User: The target is the ferric uptake regulation protein from Spirosomataceae: MVIKKEPTLYDQAREVLDSKIEEMGLRKTQERYRILEEIYKREDHFEIEDLFDSMLQQNFNVSKATVYNVVELLTEIGLVIRHNFGNKNAARYEKAFGRRQHSHIICTKCNKVVEFCDPRLLLIQNTVEKYSGITIKDHSLVFYGVCDNESCQKK

The starting minibinder is: SRTLEVEATFTLRERDGDEDFDVTVTEIIDVPKSNDPEAFDRALDEVFAALQRKMLARVRAERARRQ

This is the structural model for those sequences.
């Protein structure tokens, strides 16, 4: 197969969305693709409200309910990652493609989440592929422990 | 020292297969209380080596089960 031009992250995500919408028997709507495109322009986490405000500023007239429903669909099919950090319940989202691989450390008492990156996980991935003759599409690594925070240790 | 549980999951696809499958392995790490980065790194080396061995074994077993 010959690649005639390099696909953007959005191009790759759009192809997945096309496939999933067809598989689910859903209609292709401009709102879904425009929202996906807007998400994939971003470099960091966002809240639904910020995304909605940004789209209104660009004169894309969409309801907040539509933005929420599309973001949740994109999360369900793996194009967006949802993070529920802290007590405030304001969910944060980010594009799933193009993120550097990172891992999590989670305190099992206070639910504090720390991100870290260790290249040895990539080495494991490479070794498994080499000796098993399979392809690894994705990975996750999570450490569970109890943090040293005095308020957390009080219990 | 502190004890951490590590959970690693790979999502895999056979080279000529159509289905994805997940393999999860776990390991336990004792983290030194000192701030000696070399001691911590050696503990991580051992954990990653154990994860690798477990992952290879689990992938092989899962492929055999799914044939």
């Amino acid at each position: 197969m010959v690649i005639k031009k390099e696909p953007t992250l959005y191009d790759q995500a759009r192809e997945v969305l096309d496939s999933k919408i067809e598989e689910m028997g859903l209609r292709k709507t401009q709102e879904r693709y425009r929202i996906l495109e807007e998400i994939y322009k971003r470099e960091d986490h966002f809240e639904i409200e910020d995304l909605f405000d940004s789209m209104l500023q660009q004169n894309f007239n969409v309801s907040k309910a539509t933005v929420y429903n599309v973001v949740e669909l994109l999360t369900e099919i793996g194009l967006v990652i949802r993070h529920n950090f802290g007590n405030k319940n304001a969910a944060r989202y980010e594009k799933a493609f193009g993120r550097r691989q990172h891992s999590h450390i989670i305190c099992t008492k206070c639910n504090k989440v720390v991100e870290f990156c260790d290249p040895r996980l990539l080495l494991i991935q490479n070794t498994v592929e080499k000796y098993s003759g399979i392809t690894i599409k994705d990975h996750s690594l999570v450490f569970y422990g109890v943090c040293d925070n005095e308020s957390c240790q009080k219990k | 020292s502190r004890t951490l549980e590590v959970e690693a999951t790979f999502t895999l696809r056979e080279r000529d297969g159509d289905e994805d499958f997940d393999v999860t392995v776990t390991e336990i790490i004792d983290v030194p209380k000192s701030n000696d980065p070399e001691a911590f790194d050696r503990a991580l080396d051992e954990v990653f080596a154990a994860l690798q061995r477990k992952m290879l074994a689990r992938v092989r077993a899962e492929r055999a089960r799914r044939q």

Where do they meet?

Reply: The binder's first strand pairs with the target strand around Ser140 to Tyr144, while its helix lies against the target helix spanning Arg120 to Ser132. Residues numbered above 100 here are the target's, and the rest are the binder's. All structures and outcomes come from structure prediction, with no binding measured.

User: The first candidate has Glu5Asp, Phe10Lys and Leu51Glu. Glu5 pairs with Tyr144's backbone, Phe10 sits among Leu121, Ile124, Val128 and Ile136, and Leu51 grazes Ile124 and Leu141. What happens?

Reply: This is predicted to impair binding severely, and no reliable pose emerges. Putting two charges beside a hydrophobic surface is the likely cause.

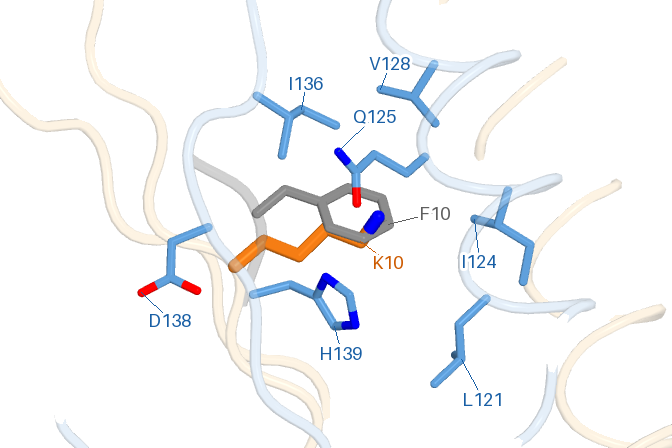
Phe10Lys, with the old side chain gray, the new one orange, and target residues including Leu121, Ile124 and Ile136 blue. Dashes in these pictures mark polar contacts in a single prediction; the text follows the consensus of the predictions, so the two can differ.

User: What about Val6Met and Thr9Val? Val6 touches Leu141 and Phe143, and Thr9 pairs with Ser140.

Reply: Expected affinity hardly changes, so the starting design stays. Both positions keep those contacts, the pairing presumably because it uses only backbone atoms.

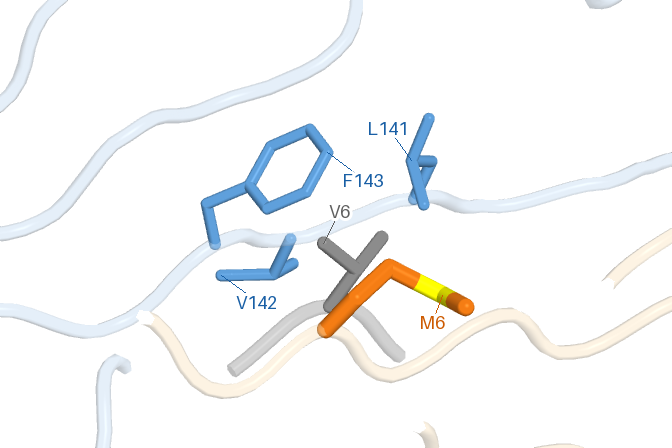
Val6Met beside target Leu141, Val142 and Phe143.

User: And Val6Leu at that same spot, with Phe48Leu? Phe48 lies against Asp118, Arg120, Leu121, Ile124 and Leu141.

Reply: The pair is expected to hurt. Leu6 keeps valine's partners, while Leu48 loses Asp118 and Leu141. That reduced coverage may matter in this setting, but neither mutation is isolated.

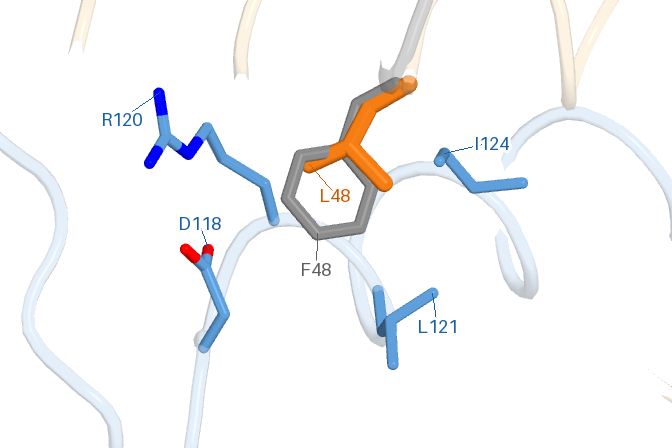
Phe48Leu near target Arg120, Leu121 and Ile124, with the old binder laid onto the new pose.

User: Suppose Phe10Gly and Phe48Ile replace both rings beside Ile124, and Val59Ile changes a residue that skims Val128, Ser132 and Ile134?

Reply: Predicted binding is about the same, and the mutations are not kept. Gly10 makes little contact and Ile48 holds only Arg120 and Ile124. However, Ile59, Glu14 and Phe21 settle against Ile134, which may compensate.

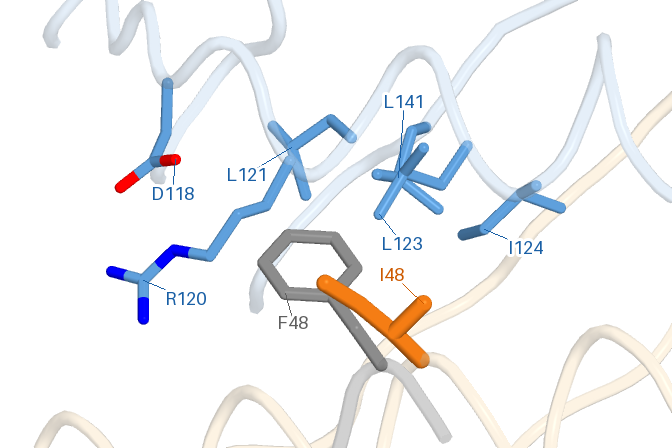
Phe48Ile with target Arg120, Ile124 and Leu141.

User: How do Leu44Met, Leu51Glu and Met55Ile fare? Leu44 touches Phe143, Leu51 lies just off Ile124 and Leu141, and Met55 meets Val128.

Reply: They are expected to reduce affinity. Met44 and Ile55 keep their partners, but Glu51 finds none, and Phe10 loses Ile124 and Val128. A carboxylate may disturb this nonpolar patch.

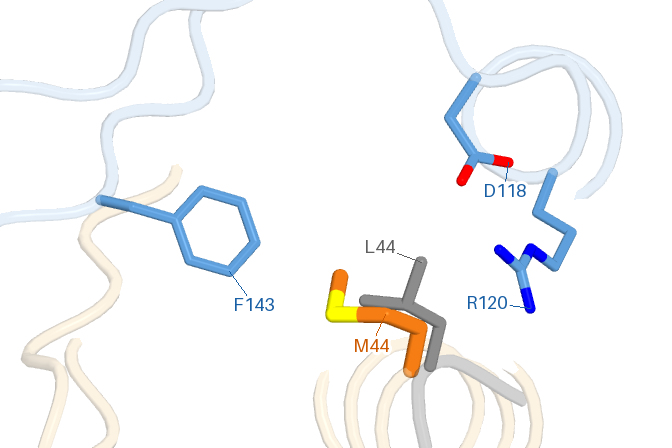
Leu44Met near target Asp118, Arg120 and Phe143.

User: What of Arg2Ser, Leu44Val and Phe48Leu? Arg2 forms a salt bridge with Asp148, Leu44 meets Phe143, and Phe48 covers the patch around Leu121.

Reply: The prediction is impaired binding. Val44 still reaches Phe143, but the bridge disappears and Leu48 retains only Arg120 and Ile124. Val6 and Phe10 also shed contacts, suggesting looser packing overall.

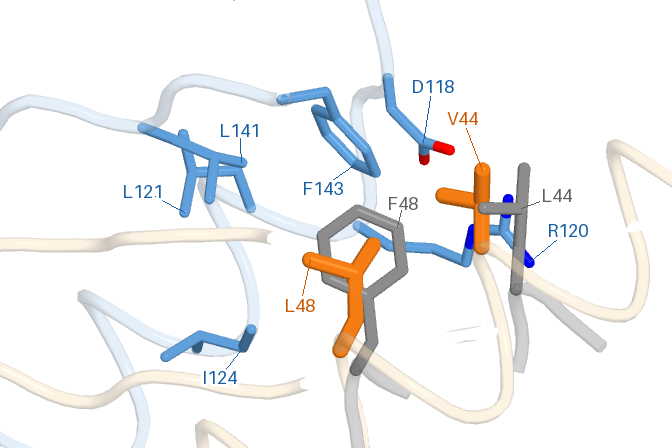
Phe48Leu and Leu44Val with target Arg120, Ile124 and Phe143.

User: Consider Val6Phe, Phe40His and Leu44Met. Val6 and Leu44 share Phe143, while Phe40 has no lasting target contact.

Reply: Together they are expected to help, making this the best design so far. Phe6 and Met44 lie against Phe143, joined by Val47, while His40 stays off the target. Glu14 and Phe21 also reach Ile134. A better fit around Phe143 is plausible, though no single mutation can be credited.

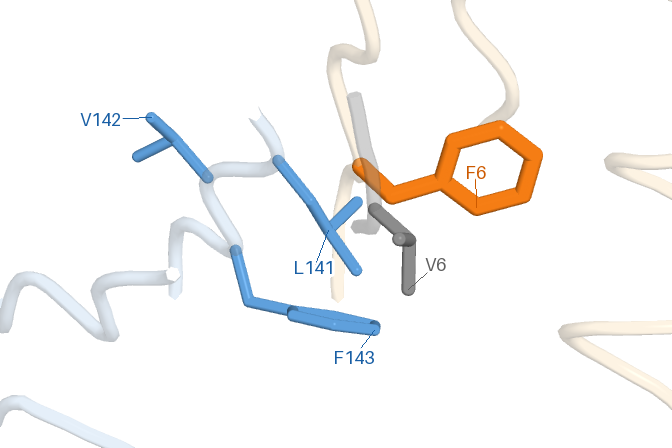
Val6Phe beside target Leu141, Val142 and Phe143.

User: From there, what do Glu7Met and Arg63Tyr do? Glu7 pairs with Val142, and Arg63 touches Ile134 and hydrogen-bonds to Ser132's backbone.

Reply: They are expected to reduce affinity sharply. Met7 keeps the pairing and adds Tyr144, while Tyr63 keeps Ile134 but loses the hydrogen bond. Glu14 and Phe21 leave Ile134, which may contribute, but the contacts don't fully explain so large a drop.

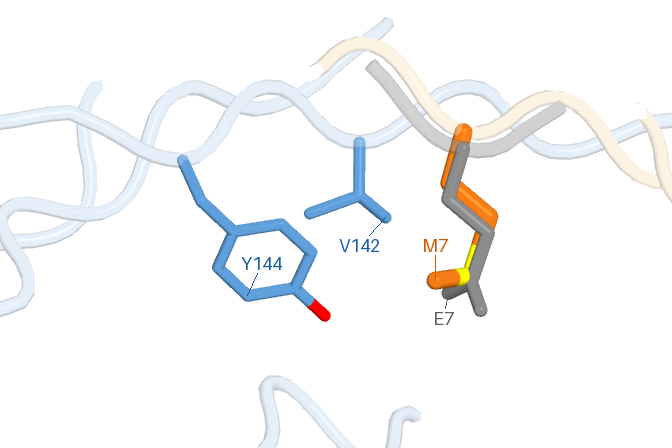
Glu7Met beside target Val142 and Tyr144.

User: And Asp20Glu, Leu51Tyr and Val59Ile? Asp20 now grazes Lys137, Leu51 rests on Ile124 and Leu141, and Val59 touches Val128.

Reply: This candidate is expected to hurt badly. Glu20 gains a salt bridge with Lys137 and Tyr51 a hydrogen bond to His139, yet Ile59 makes only faint contact and Phe10 loses Leu121, Ile124 and Gln125. The bulky tyrosine may be crowding Phe10 out.

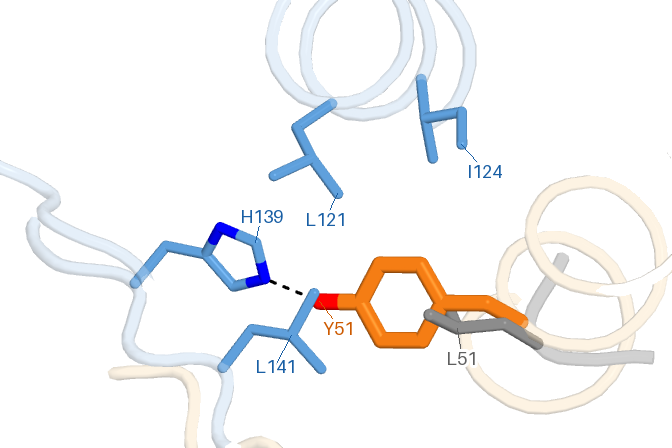
Leu51Tyr among target Leu121, Ile124, His139 and Leu141.

User: What about Glu14Leu, Phe21Lys and Gln52Glu? Glu14 and Phe21 touch Ile134, and Gln52 meets Ile124 and Thr127.

Reply: The set is predicted to improve binding and is carried forward. Leu14 and Glu52 keep those partners, while Lys21 leaves the interface. The pose shifts, and the strand pairing slides by two residues: Glu7 now pairs with Tyr144, and Thr9 with Val142. Arg2 loses its salt bridge, but Phe6 gains Ile105 and Tyr144. The benefit may come from this new alignment, or from leucine suiting the nonpolar Ile134.

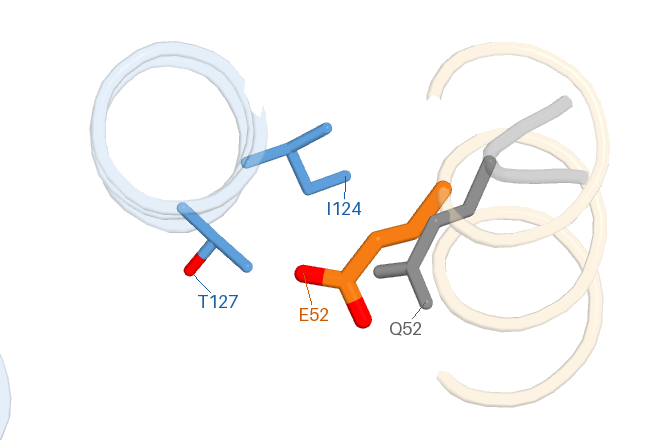
Gln52Glu beside target Ile124 and Thr127.

User: In that pose, how do Phe6Met, Leu14Ile and Leu56Ala do? Phe6 contacts Ile105 and Phe143 through Gly145, Leu14 meets Ile134, and Leu56 covers Val128 and Tyr131.

Reply: Reduced affinity is expected. Ile14 keeps Ile134, but Met6 misses Ile105 and Ala56 only brushes Val128. Lost hydrophobic contact is a likely reason, perhaps chiefly at the much shorter alanine.

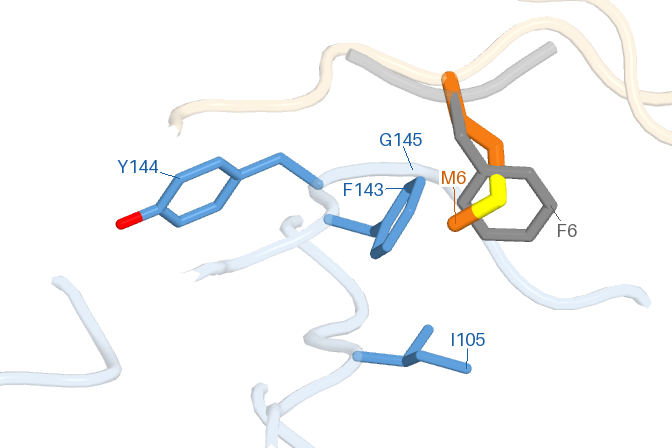
Phe6Met near target Ile105, Phe143 and Tyr144, with the old binder laid onto the new pose.

User: And Leu12Met with Arg13Asn? Leu12 touches Val128, Ile136 and His139, and Arg13 bonds to the backbones of Lys137 and Asp138.

Reply: No real change in binding is predicted, so neither is retained. Met12 trades His139 for Ile124 and Gln125, and Asn13 preserves the backbone bonds. Each seems able to fill the old residue's role.

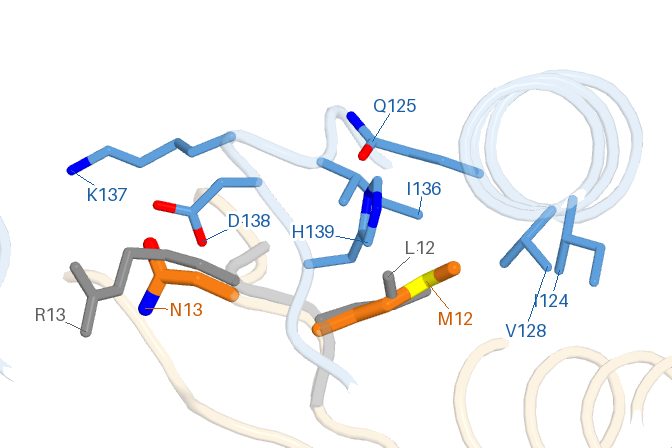
Leu12Met and Arg13Asn with target Val128, Ile136, Lys137 and Asp138.

User: What follows from Phe6Leu, Phe48Leu and Arg63Lys? Phe6 lies by Ile105 and Phe143, Phe48 contacts Asp118, Arg120, Ile124 and Leu141, and Arg63 meets Ser132 and Ile134.

Reply: Predicted affinity stays level, and the best design so far stands. Leu6 keeps only Phe143, Leu48 keeps Arg120 and Ile124, and Lys63 still bonds to Ser132. The rings' extra contacts appear dispensable in this combination.

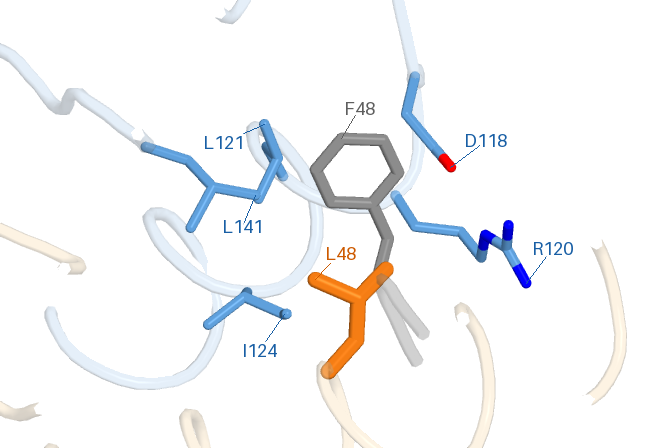
Phe48Leu with target Asp118, Arg120, Ile124 and Leu141.

User: Suppose the same Phe48Leu comes with Leu4Ile and Thr9Val? Leu4 touches Asp148, and Thr9 pairs with Val142.

Reply: This is expected neither to help nor to hurt, and is set aside. Ile4 and Val9 keep those partners. Val9 adds contact with Tyr144, possibly offsetting the shorter reach of Leu48.

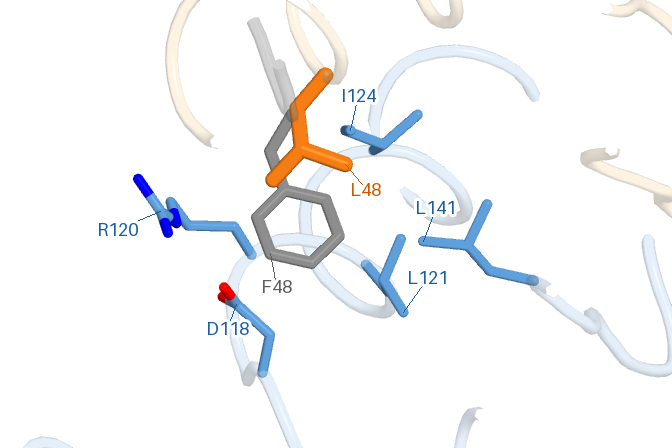
Phe48Leu near target Arg120, Leu121 and Ile124.

User: How about Leu4Tyr, Thr11Glu and Phe48Ile? Leu4 meets Asp148, Thr11 pairs with Ser140, and Phe48 spans the patch from Asp118 to Leu141.

Reply: These are predicted to impair binding greatly. Tyr4 hydrogen-bonds to Asp148, Glu11 stays paired, and Ile48 touches Arg120, Leu121 and Ile124, so the contacts offer no clear explanation.

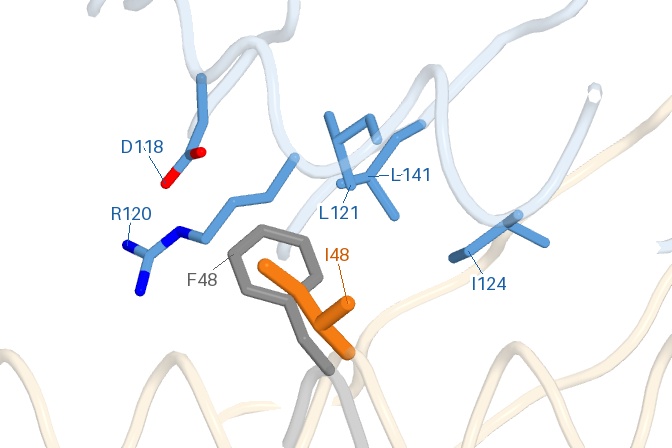
Phe48Ile near target Arg120, Leu121 and Ile124.

User: And Asp45Ser with Phe48Leu? Asp45 forms a salt bridge with Arg120, which Phe48 also touches.

Reply: The pair is expected to enhance affinity and gives the best design so far. Ser45 hydrogen-bonds to Arg120, and Leu48 rests against Arg120 and Ile124. Since earlier candidates with Phe48Leu show no gain, serine or the combination may accommodate Arg120 better.

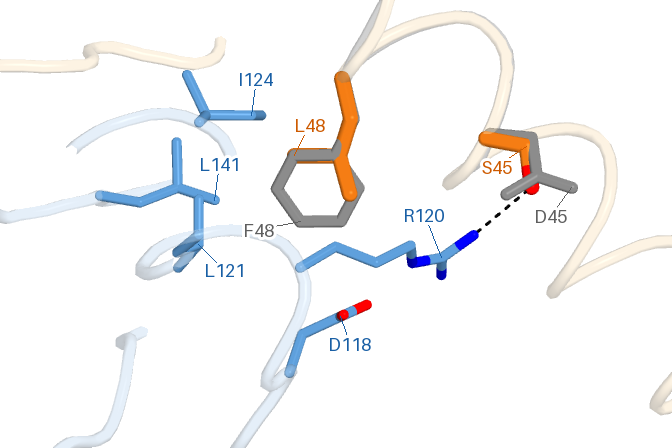
Phe48Leu and Asp45Ser near target Asp118, Arg120 and Ile124, with the old binder laid onto the new pose.

User: Building on that, what of Phe6Pro, Glu7Asp and Leu51Ile? Phe6 contacts Ile105 and Phe143 through Gly145, Glu7 pairs with Tyr144, and Leu51 skims Leu141.

Reply: They are expected to hurt a great deal. Asp7 and Ile51 behave much as before, but Pro6 scarcely reaches the target. Proline lacks a backbone NH and restricts the chain, so it probably distorts the strand as well.

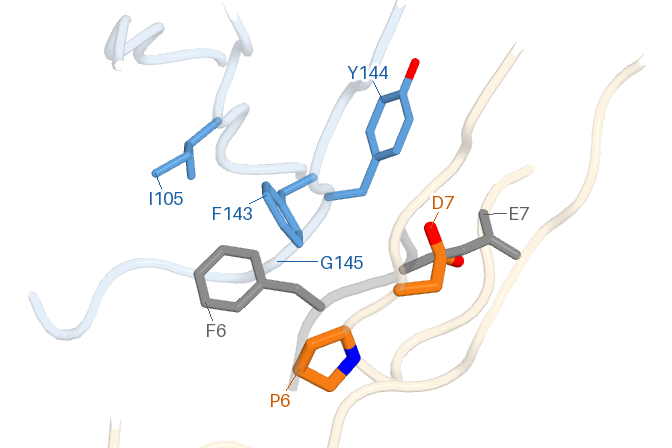
Phe6Pro and Glu7Asp with target Ile105, Phe143, Tyr144 and Gly145.

User: What about Leu4Ile, Leu12Gln and Arg63Lys? Leu4 touches Asp148, Leu12 sits among Gln125, Val128, Ile136 and His139, and Arg63 meets Ser132 and Ile134.

Reply: Impaired binding is predicted. Ile4 loosens from Asp148, Lys63 bonds to Ser132, and Gln12 loses Gln125 and Val128. The polar glutamine is the likeliest cause, as the other mutations each appear in neutral candidates.

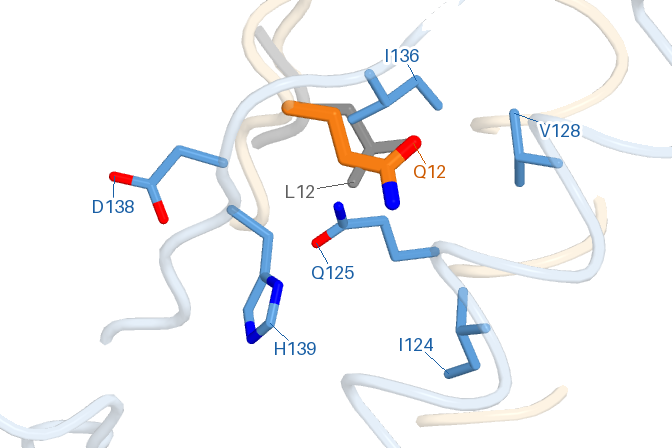
Leu12Gln among target Gln125, Val128, Ile136 and His139.

User: Which design is best overall?

Reply: It carries Val6Phe, Glu14Leu, Phe21Lys, Phe40His, Leu44Met, Asp45Ser, Phe48Leu and Gln52Glu. Together they are predicted to improve binding greatly over the start, with a confidently modelled interface. Its sequence is: SRTLEFEATFTLRLRDGDEDKDVTVTEIIDVPKSNDPEAHDRAMSEVLAALERKMLARVRAERARRQ

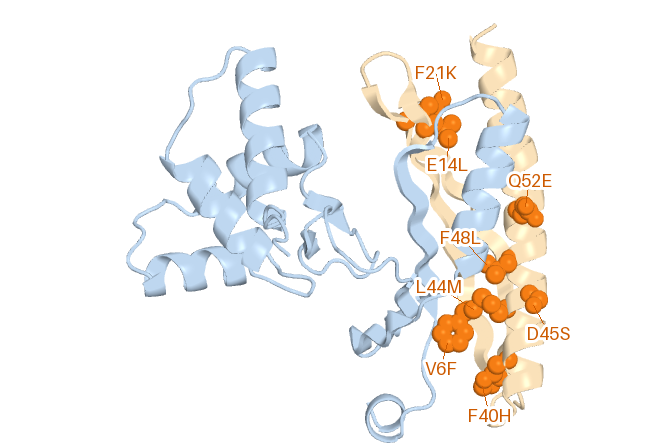
The whole final complex, with the target pale blue, the binder pale orange, and side chains that differ from the start as orange spheres.

User: So what does this target want from a binder?

Reply: The predictions favor a strand whose backbone pairs with the target through positions 7, 9, 11, 13 and 15. Alternating with these are hydrophobic side chains: Phe6 by Ile105 and Phe143, Phe10 by Leu121 and Ile124, and Leu12 and Leu14 by Ile136.

On the binder's helix, they favor nonpolar residues such as Met44 and Val47 against Phe143, and Met55, Leu56 and Val59 around Val128. Arg120 takes polar partners in Asp41 and Ser45, and alongside them leucine suffices at 48.

They disfavor proline at 6, lysine at 10, glutamine at 12, alanine at 56, and charge or a bulky ring at 51. Glu7Met with Arg63Tyr also fares poorly, as does Leu4Tyr with Thr11Glu and Phe48Ile. Because the mutations come in groups, each single-position preference remains an inference.